Target, the bacterial transcriptional repressor SdpR: MALHEILDAVADDNRRKIMIKLKGGKINSGDLAKELNMTPQALSYHLAKLKKADLIYETRYKNYIYYELNLSVLDEVIIWFKGIQGEEK

Starting minibinder: SPEEERRAFIRATIAVAREILRENRGYDPEEASRLERVVSRAEASGDEEVVMFLLLAVVRWELRVSDDQ

Predicted structure:
Amino acid sequence: MALHEILDAVADDNRRKIMIKLKGGKINSGDLAKELNMTPQALSYHLAKLKKADLIYETRYKNYIYYELNLSVLDEVIIWFKGIQGEEK
Amino acid sequence: SPEEERRAFIRATIAVAREILRENRGYDPEEASRLERVVSRAEASGDEEVVMFLLLAVVRWELRVSDDQ
């Protein structure tokens, strides 16, 4: 897992908006594009970045592709960060 | 130069973290203030790895506080 890749993925405002939208549960790509007012091409680009960083899961169900948020990487960072923060108060 | 690139990376990353905190502090002002102090210490450290983990922690906080929407 490349930390720089994760950082690059979350630094973009549009990609953070995608992540916030996915907090409500898994959403298929068509609905996600509509809710964010993005073209399918722009959404696909951003989803590829998030998926490569392991920040979202892609699931295929019947004829649809769904996405959902993967917070495991960020939660691990938060545990590490709290250890440093608590040590220094 | 590599040193200039490193400083530019730190500056840009810190800027994103501060923007996130500014935009979302209304949700949890006490935690936002605490995180801002950590951001300042991370910036002063000059350590890329510390700054990178800090941005991820701030993003994770953003995701948590925006659940109320």

All structures and binding outcomes described here are a model's predictions, not measurements.

## Variant 1: positions 53 and 66

Q: In the starting binder, our first reference, Phe53 rests against target Leu3, Val77 and Trp80, and Ser66 makes a backbone hydrogen bond to target Lys23. What happens with aspartate in place of Phe53 and glutamate in place of Ser66?

A: The variant is expected to be a much weaker binder, and the model cannot place it reliably. A charge in a hydrophobic patch is a plausible cause, though the two mutations are not separated.

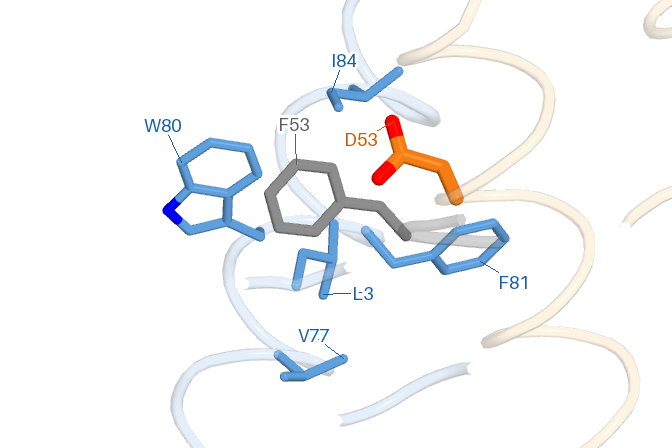
Aspartate in place of Phe53 near target Leu3, Val77 and Trp80, with the old side chain gray, the new one orange and target residues blue. Dashes in these pictures mark polar contacts in a single prediction; the text goes by what most predictions agree on, which may be fewer bonds.

## Variant 2: position 56

Q: Binder Leu56 sits among target Leu3, Ile6, Leu7, Leu74 and Val77. How does phenylalanine in place of Leu56 fare?

A: By the model, binding is far less likely. No dependable pose emerges, perhaps because the rigid ring is too bulky for this hydrophobic pocket.

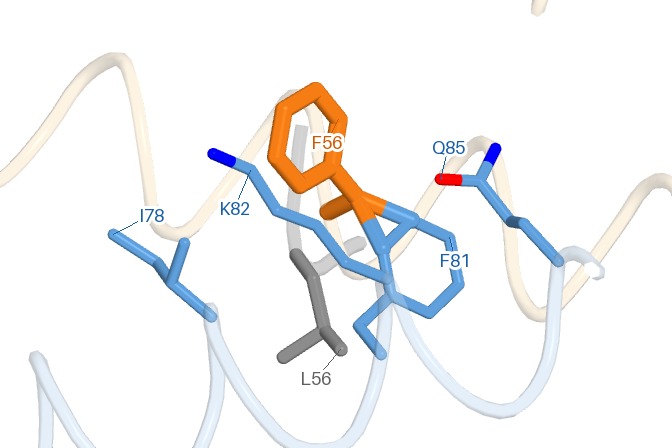
Phenylalanine in place of Leu56, with the reference overlaid on the new pose, near target Ile78, Phe81 and Lys82.

## Variant 3: positions 56 and 66

Q: What about proline in place of Leu56, in that same pocket, with alanine in place of Ser66, which bonds to target Lys23?

A: A weaker binder is expected, and its placement is uncertain. Proline probably disturbs the binder's third helix while giving up leucine's packing, although the alanine may contribute.

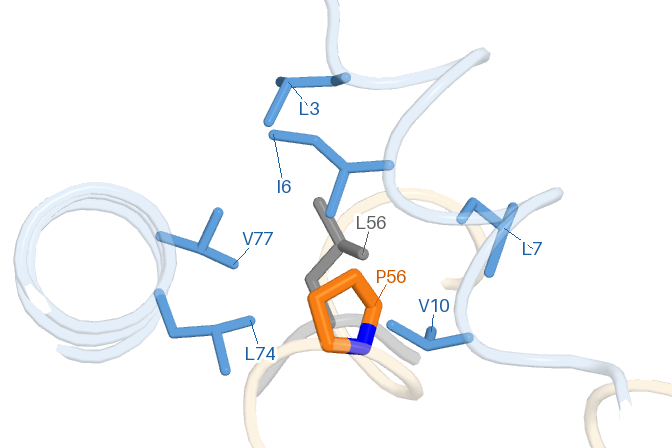
Proline in place of Leu56, with target Leu3, Ile6, Leu7, Leu74 and Val77.

## Variant 4: position 60

Q: Binder Arg60 lies along target Leu71, Leu74 and Ile78 and forms a salt bridge with Asp75. What does alanine in place of Arg60 do?

A: The model finds binding much less likely and settles on no pose. Arginine seems to supply two things alanine lacks: a long stem for packing and a charged tip.

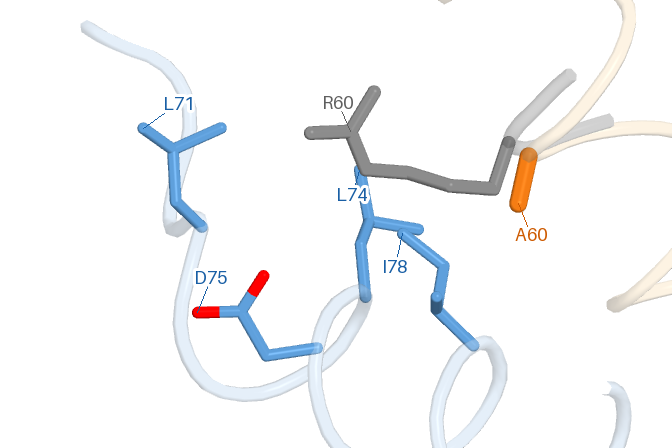
Alanine in place of Arg60, with target Leu71, Leu74, Asp75 and Ile78.

## Variant 5: positions 13, 55 and 60

Q: Binder Thr13 grazes target Leu7, Leu55 presses against it, and Arg60 pairs with target Asp75. What follows from isoleucine in place of Thr13, lysine in place of Leu55 and tyrosine in place of Arg60?

A: This is expected to be a far weaker binder, with no trustworthy contacts. Losing the salt bridge and putting a charge beside target Leu7 could both matter.

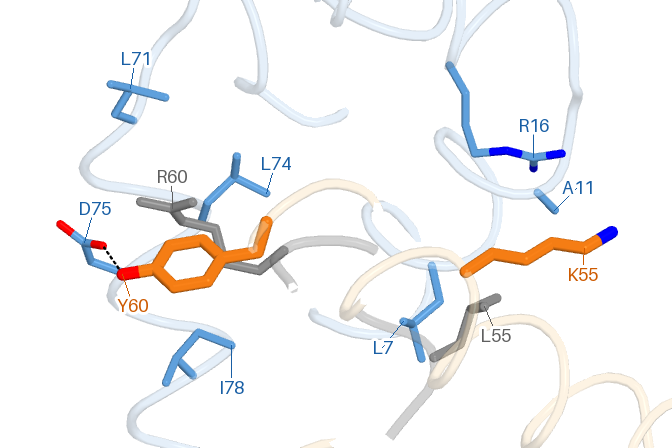
Tyrosine in place of Arg60 and lysine in place of Leu55, with target Leu7, Leu74 and Asp75.

## Variant 6: position 53

Q: Binder Phe53 contacts target Leu3, Val77 and Trp80. How does tyrosine in place of Phe53 fare?

A: It is expected to be a stronger binder and becomes the reference. The ring keeps target Val77 and Trp80 and trades Leu3 for Phe81, suggesting a better fit against the target's aromatic residues.

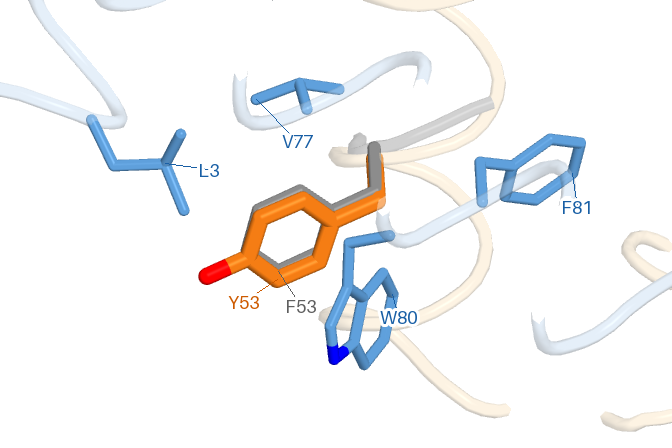
Tyrosine in place of Phe53, with target Leu3, Val77, Trp80 and Phe81.

## Variant 7: positions 55 and 59

Q: Binder Leu55 meets target Leu7, and Val59 meets target Val10 and Arg16. What happens with valine in place of Leu55 and glutamate in place of Val59?

A: Binding becomes far less likely by the model, which offers no reliable pose. Burying glutamate may cost more than pairing with target Arg16 could repay, and the shorter valine may miss Leu7.

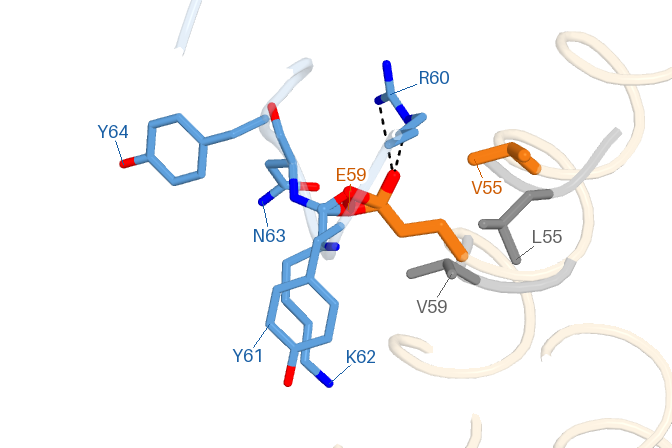
Glutamate in place of Val59 and valine in place of Leu55, with the reference overlaid on the new pose, near target Arg60 through Tyr64.

## Variant 8: positions 50 and 68

Q: Binder Val50 brushes target Phe81, while Asp68, in the binder's tail, touches target Ile20 and pairs with Lys21. What about lysine in place of Val50 and proline in place of Asp68?

A: The model rates this variant more likely to bind, so both mutations carry forward. Lys50 only skims target Phe81 and Gln85. Pro68 lies against target Lys21, Lys23 and Gly24, with a backbone hydrogen bond to Lys21. Proline may steady the tail, but its effect is not isolated.

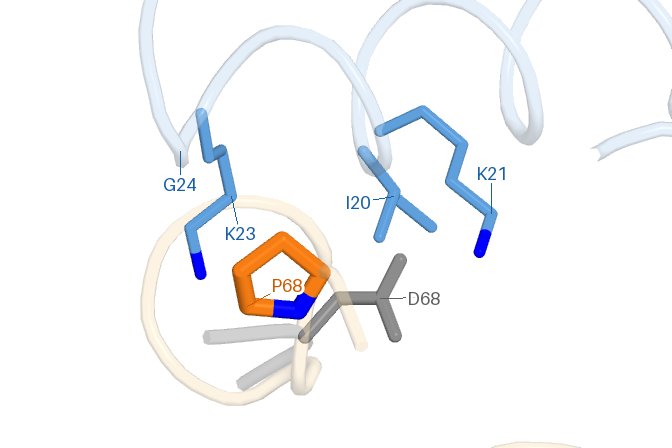
Proline in place of Asp68, with target Ile20, Lys21, Lys23 and Gly24.

## Variant 9: positions 27, 53 and 68

Q: Binder Tyr27 has no lasting target contact, Tyr53 now rests on target Phe81, and Pro68 bonds to target Lys21. What follows from leucine in place of Tyr27, lysine in place of Tyr53 and asparagine in place of Pro68?

A: A much weaker binder is expected, without a dependable pose. Losing the ring at 53 is a reasonable suspect, though any of the three could contribute.

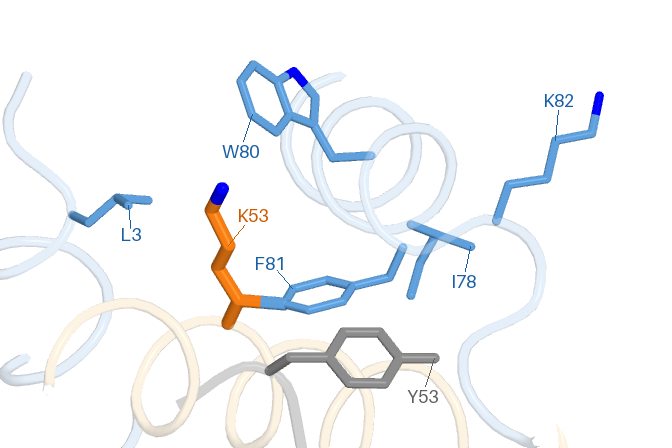
Lysine in place of Tyr53, with target Leu3, Trp80 and Phe81.

## Variant 10: positions 19 and 66

Q: Binder Glu19 makes no consistent contact, while Ser66 touches target Ile20 and bonds to Lys23. How do lysine in place of Glu19 and valine in place of Ser66 fare?

A: Together they give a predicted stronger binder, the new reference. Lys19 forms a salt bridge with target Asp13, despite the nearby positive Arg16, and Val66 keeps serine's contacts. Binder Glu23 no longer sits near the like charge of target Asp13, though Pro68 loses its hydrogen bond. Better charge matching and a more hydrophobic neighbor for target Ile20 may both help.

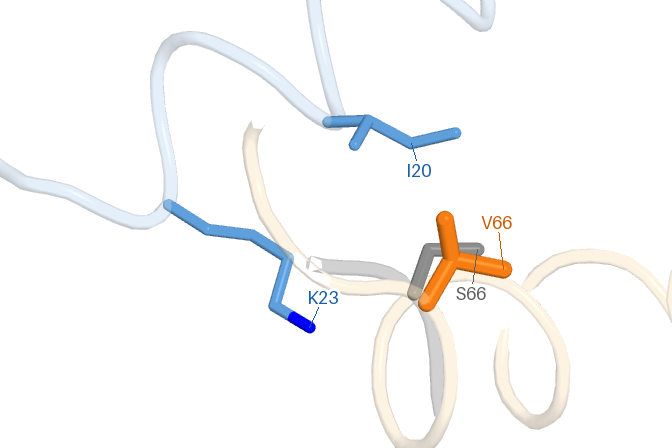
Valine in place of Ser66, with target Ile20 and Lys23.

## Variant 11: positions 16 and 60

Q: Binder Val16 contacts target Ala11, and Arg60 still pairs with target Asp75. What happens with alanine in place of Val16 and glutamate in place of Arg60?

A: This variant is less likely to bind, by the model. Ala16 hardly reaches target Ala11. Glu60 retains target Leu74 and Ile78 but loses Leu71 and the salt bridge, which new contacts elsewhere with Trp80 and Phe81 apparently cannot offset.

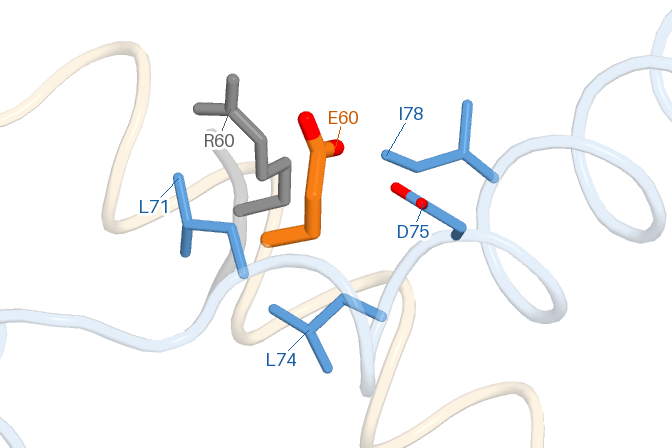
Glutamate in place of Arg60, with target Leu71, Leu74, Asp75 and Ile78.

## Variant 12: positions 19 and 68

Q: Binder Lys19 pairs with target Asp13, and Pro68 leans on target Lys21. What about tyrosine in place of Lys19 and phenylalanine in place of Pro68?

A: The expectation is a far weaker binder. Tyr19 merely grazes target Asp13 and Arg16, Phe68 finds no stable partner, and binder Arg60 leaves target Leu71. Neither ring seems to replace the interaction it removes.

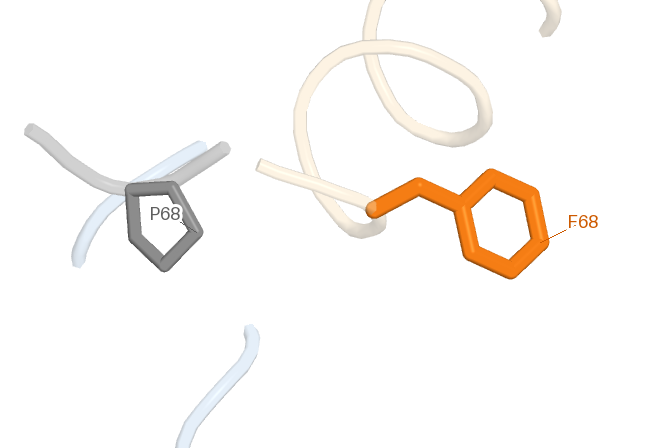
Phenylalanine in place of Pro68, with the reference overlaid on the new pose.

## Variant 13: positions 53 and 63

Q: Binder Tyr53 touches target Leu3, Val77, Trp80 and Phe81, and Leu63 touches target Met19, Ile20 and Lys23. What follows from isoleucine in place of Tyr53 and methionine in place of Leu63?

A: The model considers binding less likely. Ile53 keeps only target Leu3 and Phe81. Met63 shifts some packing from target Lys23 to Leu71 but retains a backbone hydrogen bond to Lys23. Reduced coverage at 53 may explain the decline.

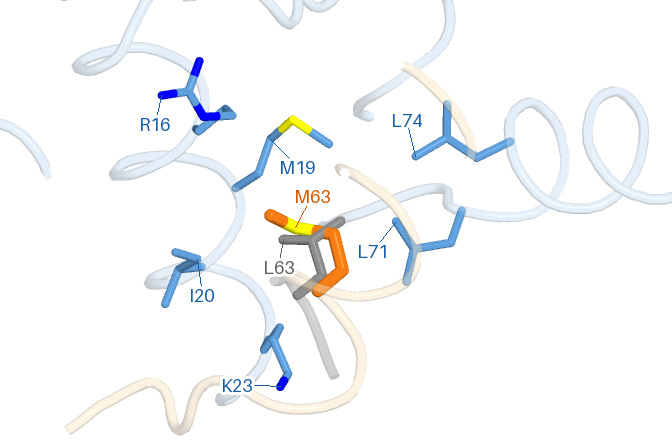
Methionine in place of Leu63, with target Met19, Ile20, Lys23 and Leu71.

## Variant 14: positions 57, 62 and 65

Q: Binder Ala57 and Val65 skim target Ile78 and Lys23, respectively, while Glu62 pairs with target Arg16 and touches Ile20. How do tyrosine in place of Ala57, asparagine in place of Glu62 and glutamine in place of Val65 fare?

A: They are expected to make a much weaker binder, whose position is unresolved. Tyrosine may crowd the interface, and neutral asparagine cannot keep the salt bridge.

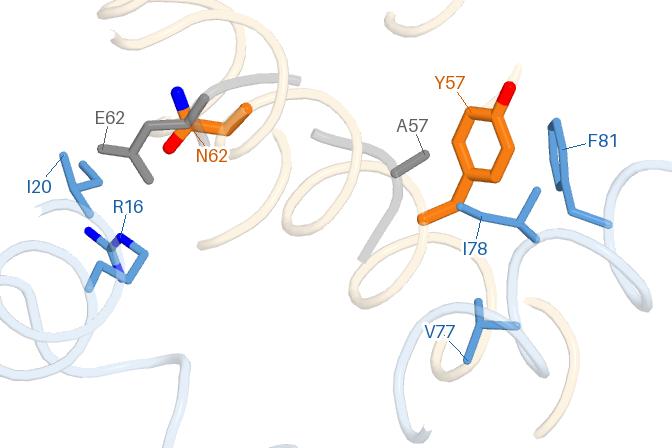
Tyrosine in place of Ala57 and asparagine in place of Glu62, with target Arg16, Ile20 and Ile78.

## Variant 15: position 66

Q: Binder Val66 contacts target Ile20 and makes a backbone hydrogen bond to Lys23. What does tryptophan in place of Val66 do?

A: Binding is less likely, by the model. Trp66 still meets target Ile20, but the hydrogen bond disappears, possibly because the large ring displaces the tail.

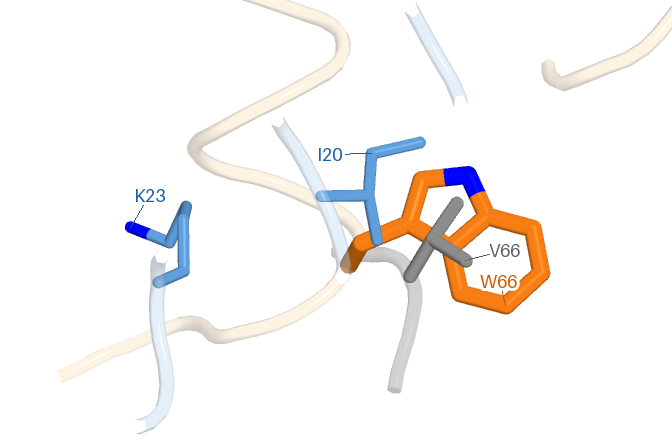
Tryptophan in place of Val66, with target Ile20 and Lys23.

## Variant 16: position 65

Q: Binder Val65 lightly touches target Lys23. What happens with arginine in place of Val65?

A: A far weaker binder is predicted. Arg65 gains a backbone hydrogen bond to target Lys23 but brings two positive charges together. Repulsion may unsettle its neighbors: binder Arg60, Glu62 and Val66 lose their respective contacts with target Leu71, Arg16 and Ile20.

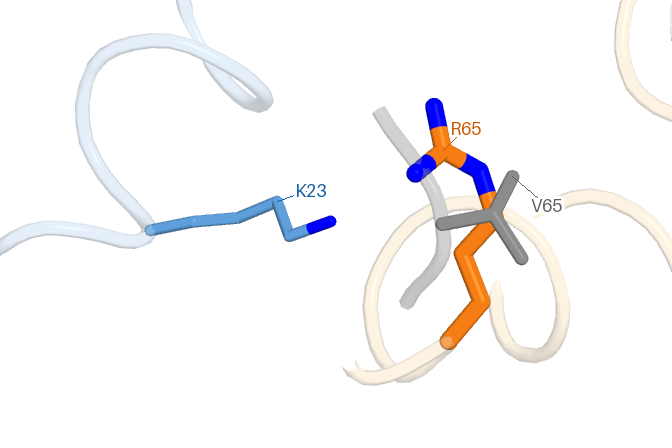
Arginine in place of Val65, with target Lys23.

## Variant 17: positions 14, 57 and 67

Q: Binder Ile14 has no regular target contact, Ala57 grazes target Ile78, and Asp67 grazes target Ile20. What about valine in place of Ile14, leucine in place of Ala57 and proline in place of Asp67?

A: This variant is expected to be a stronger binder and takes over as the reference. Val14 stays clear, Pro67 brushes target Ile20 and Lys23, and Leu57 settles against target Ile78. Binder Leu56 gains target Ile78 and Phe81, and Pro68 gains target Gly24, although Arg60 loses target Leu71. Fuller hydrophobic packing is a likely reason, but no single mutation can take the credit.

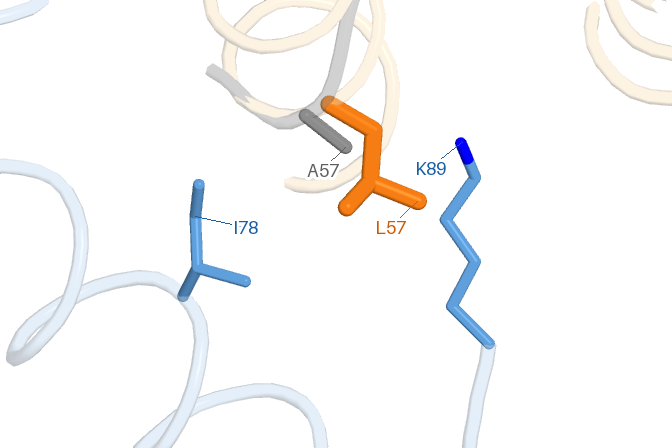
Leucine in place of Ala57, with target Ile78 and Lys89.

## Variant 18: position 60

Q: Binder Arg60 now lies on target Leu74 and Ile78 and pairs with Asp75. What does alanine in place of Arg60 do in this setting?

A: By the model, the variant is less likely to bind. Ala60 scarcely reaches target Leu74, the Asp75 bridge is gone, and binder Leu56 loses target Ile78 and Phe81. The drop is milder than in variant 4, perhaps because the accumulated mutations support the interface.

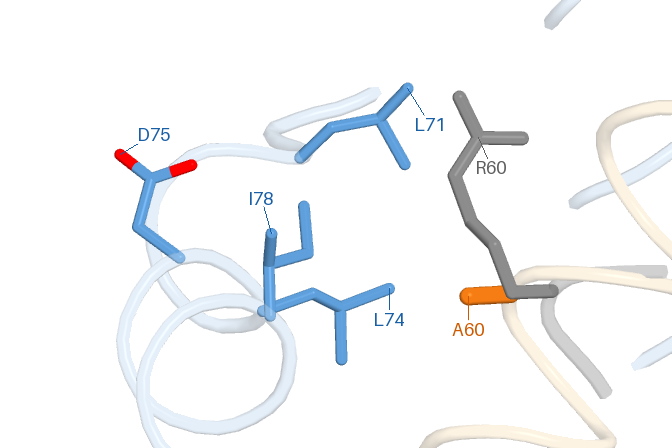
Alanine in place of Arg60, with target Leu71, Leu74, Asp75 and Ile78.

## What the predictions favor

The best design is variant 17, which also carries the mutations of variants 6, 8 and 10. It has a confidently modelled interface and is expected to be a much stronger binder than the start.

Its sequence: SPEEERRAFIRATVAVARKILRENRGYDPEEASRLERVVSRAEASGDEEKVMYLLLLVVRWELRVVPPQ

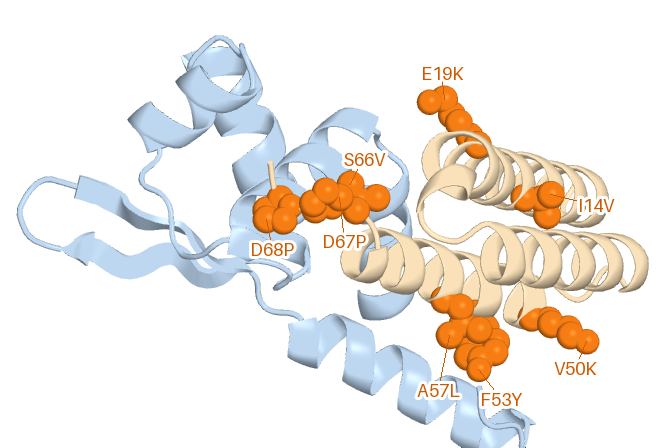
The final complex, with the target pale blue, the binder pale orange and side chains that differ from the start as orange spheres.

The predictions favor a hydrophobic face on the binder's third helix. Met52, Leu55 and Leu56 cover target Leu7, an aromatic Tyr53 meets target Phe81, and Leu57 meets target Ile78. Val59 and Leu63 extend this face to target Val10, Met19 and Ile20. Complementary charges border it: binder Arg60 with target Asp75, binder Glu62 with target Arg16, and binder Lys19 with target Asp13. In the tail, compact Val66 and Pro68 make backbone hydrogen bonds to target Lys23 and Lys21.

Single mutations argue against bulky rings at binder positions 56 and 66, a positive charge at 65, and shortening Arg60. Combined mutations suggest, less certainly, avoiding charges at 53, 55 and 59, proline at 56, and aromatic residues at 19, 57 and 68.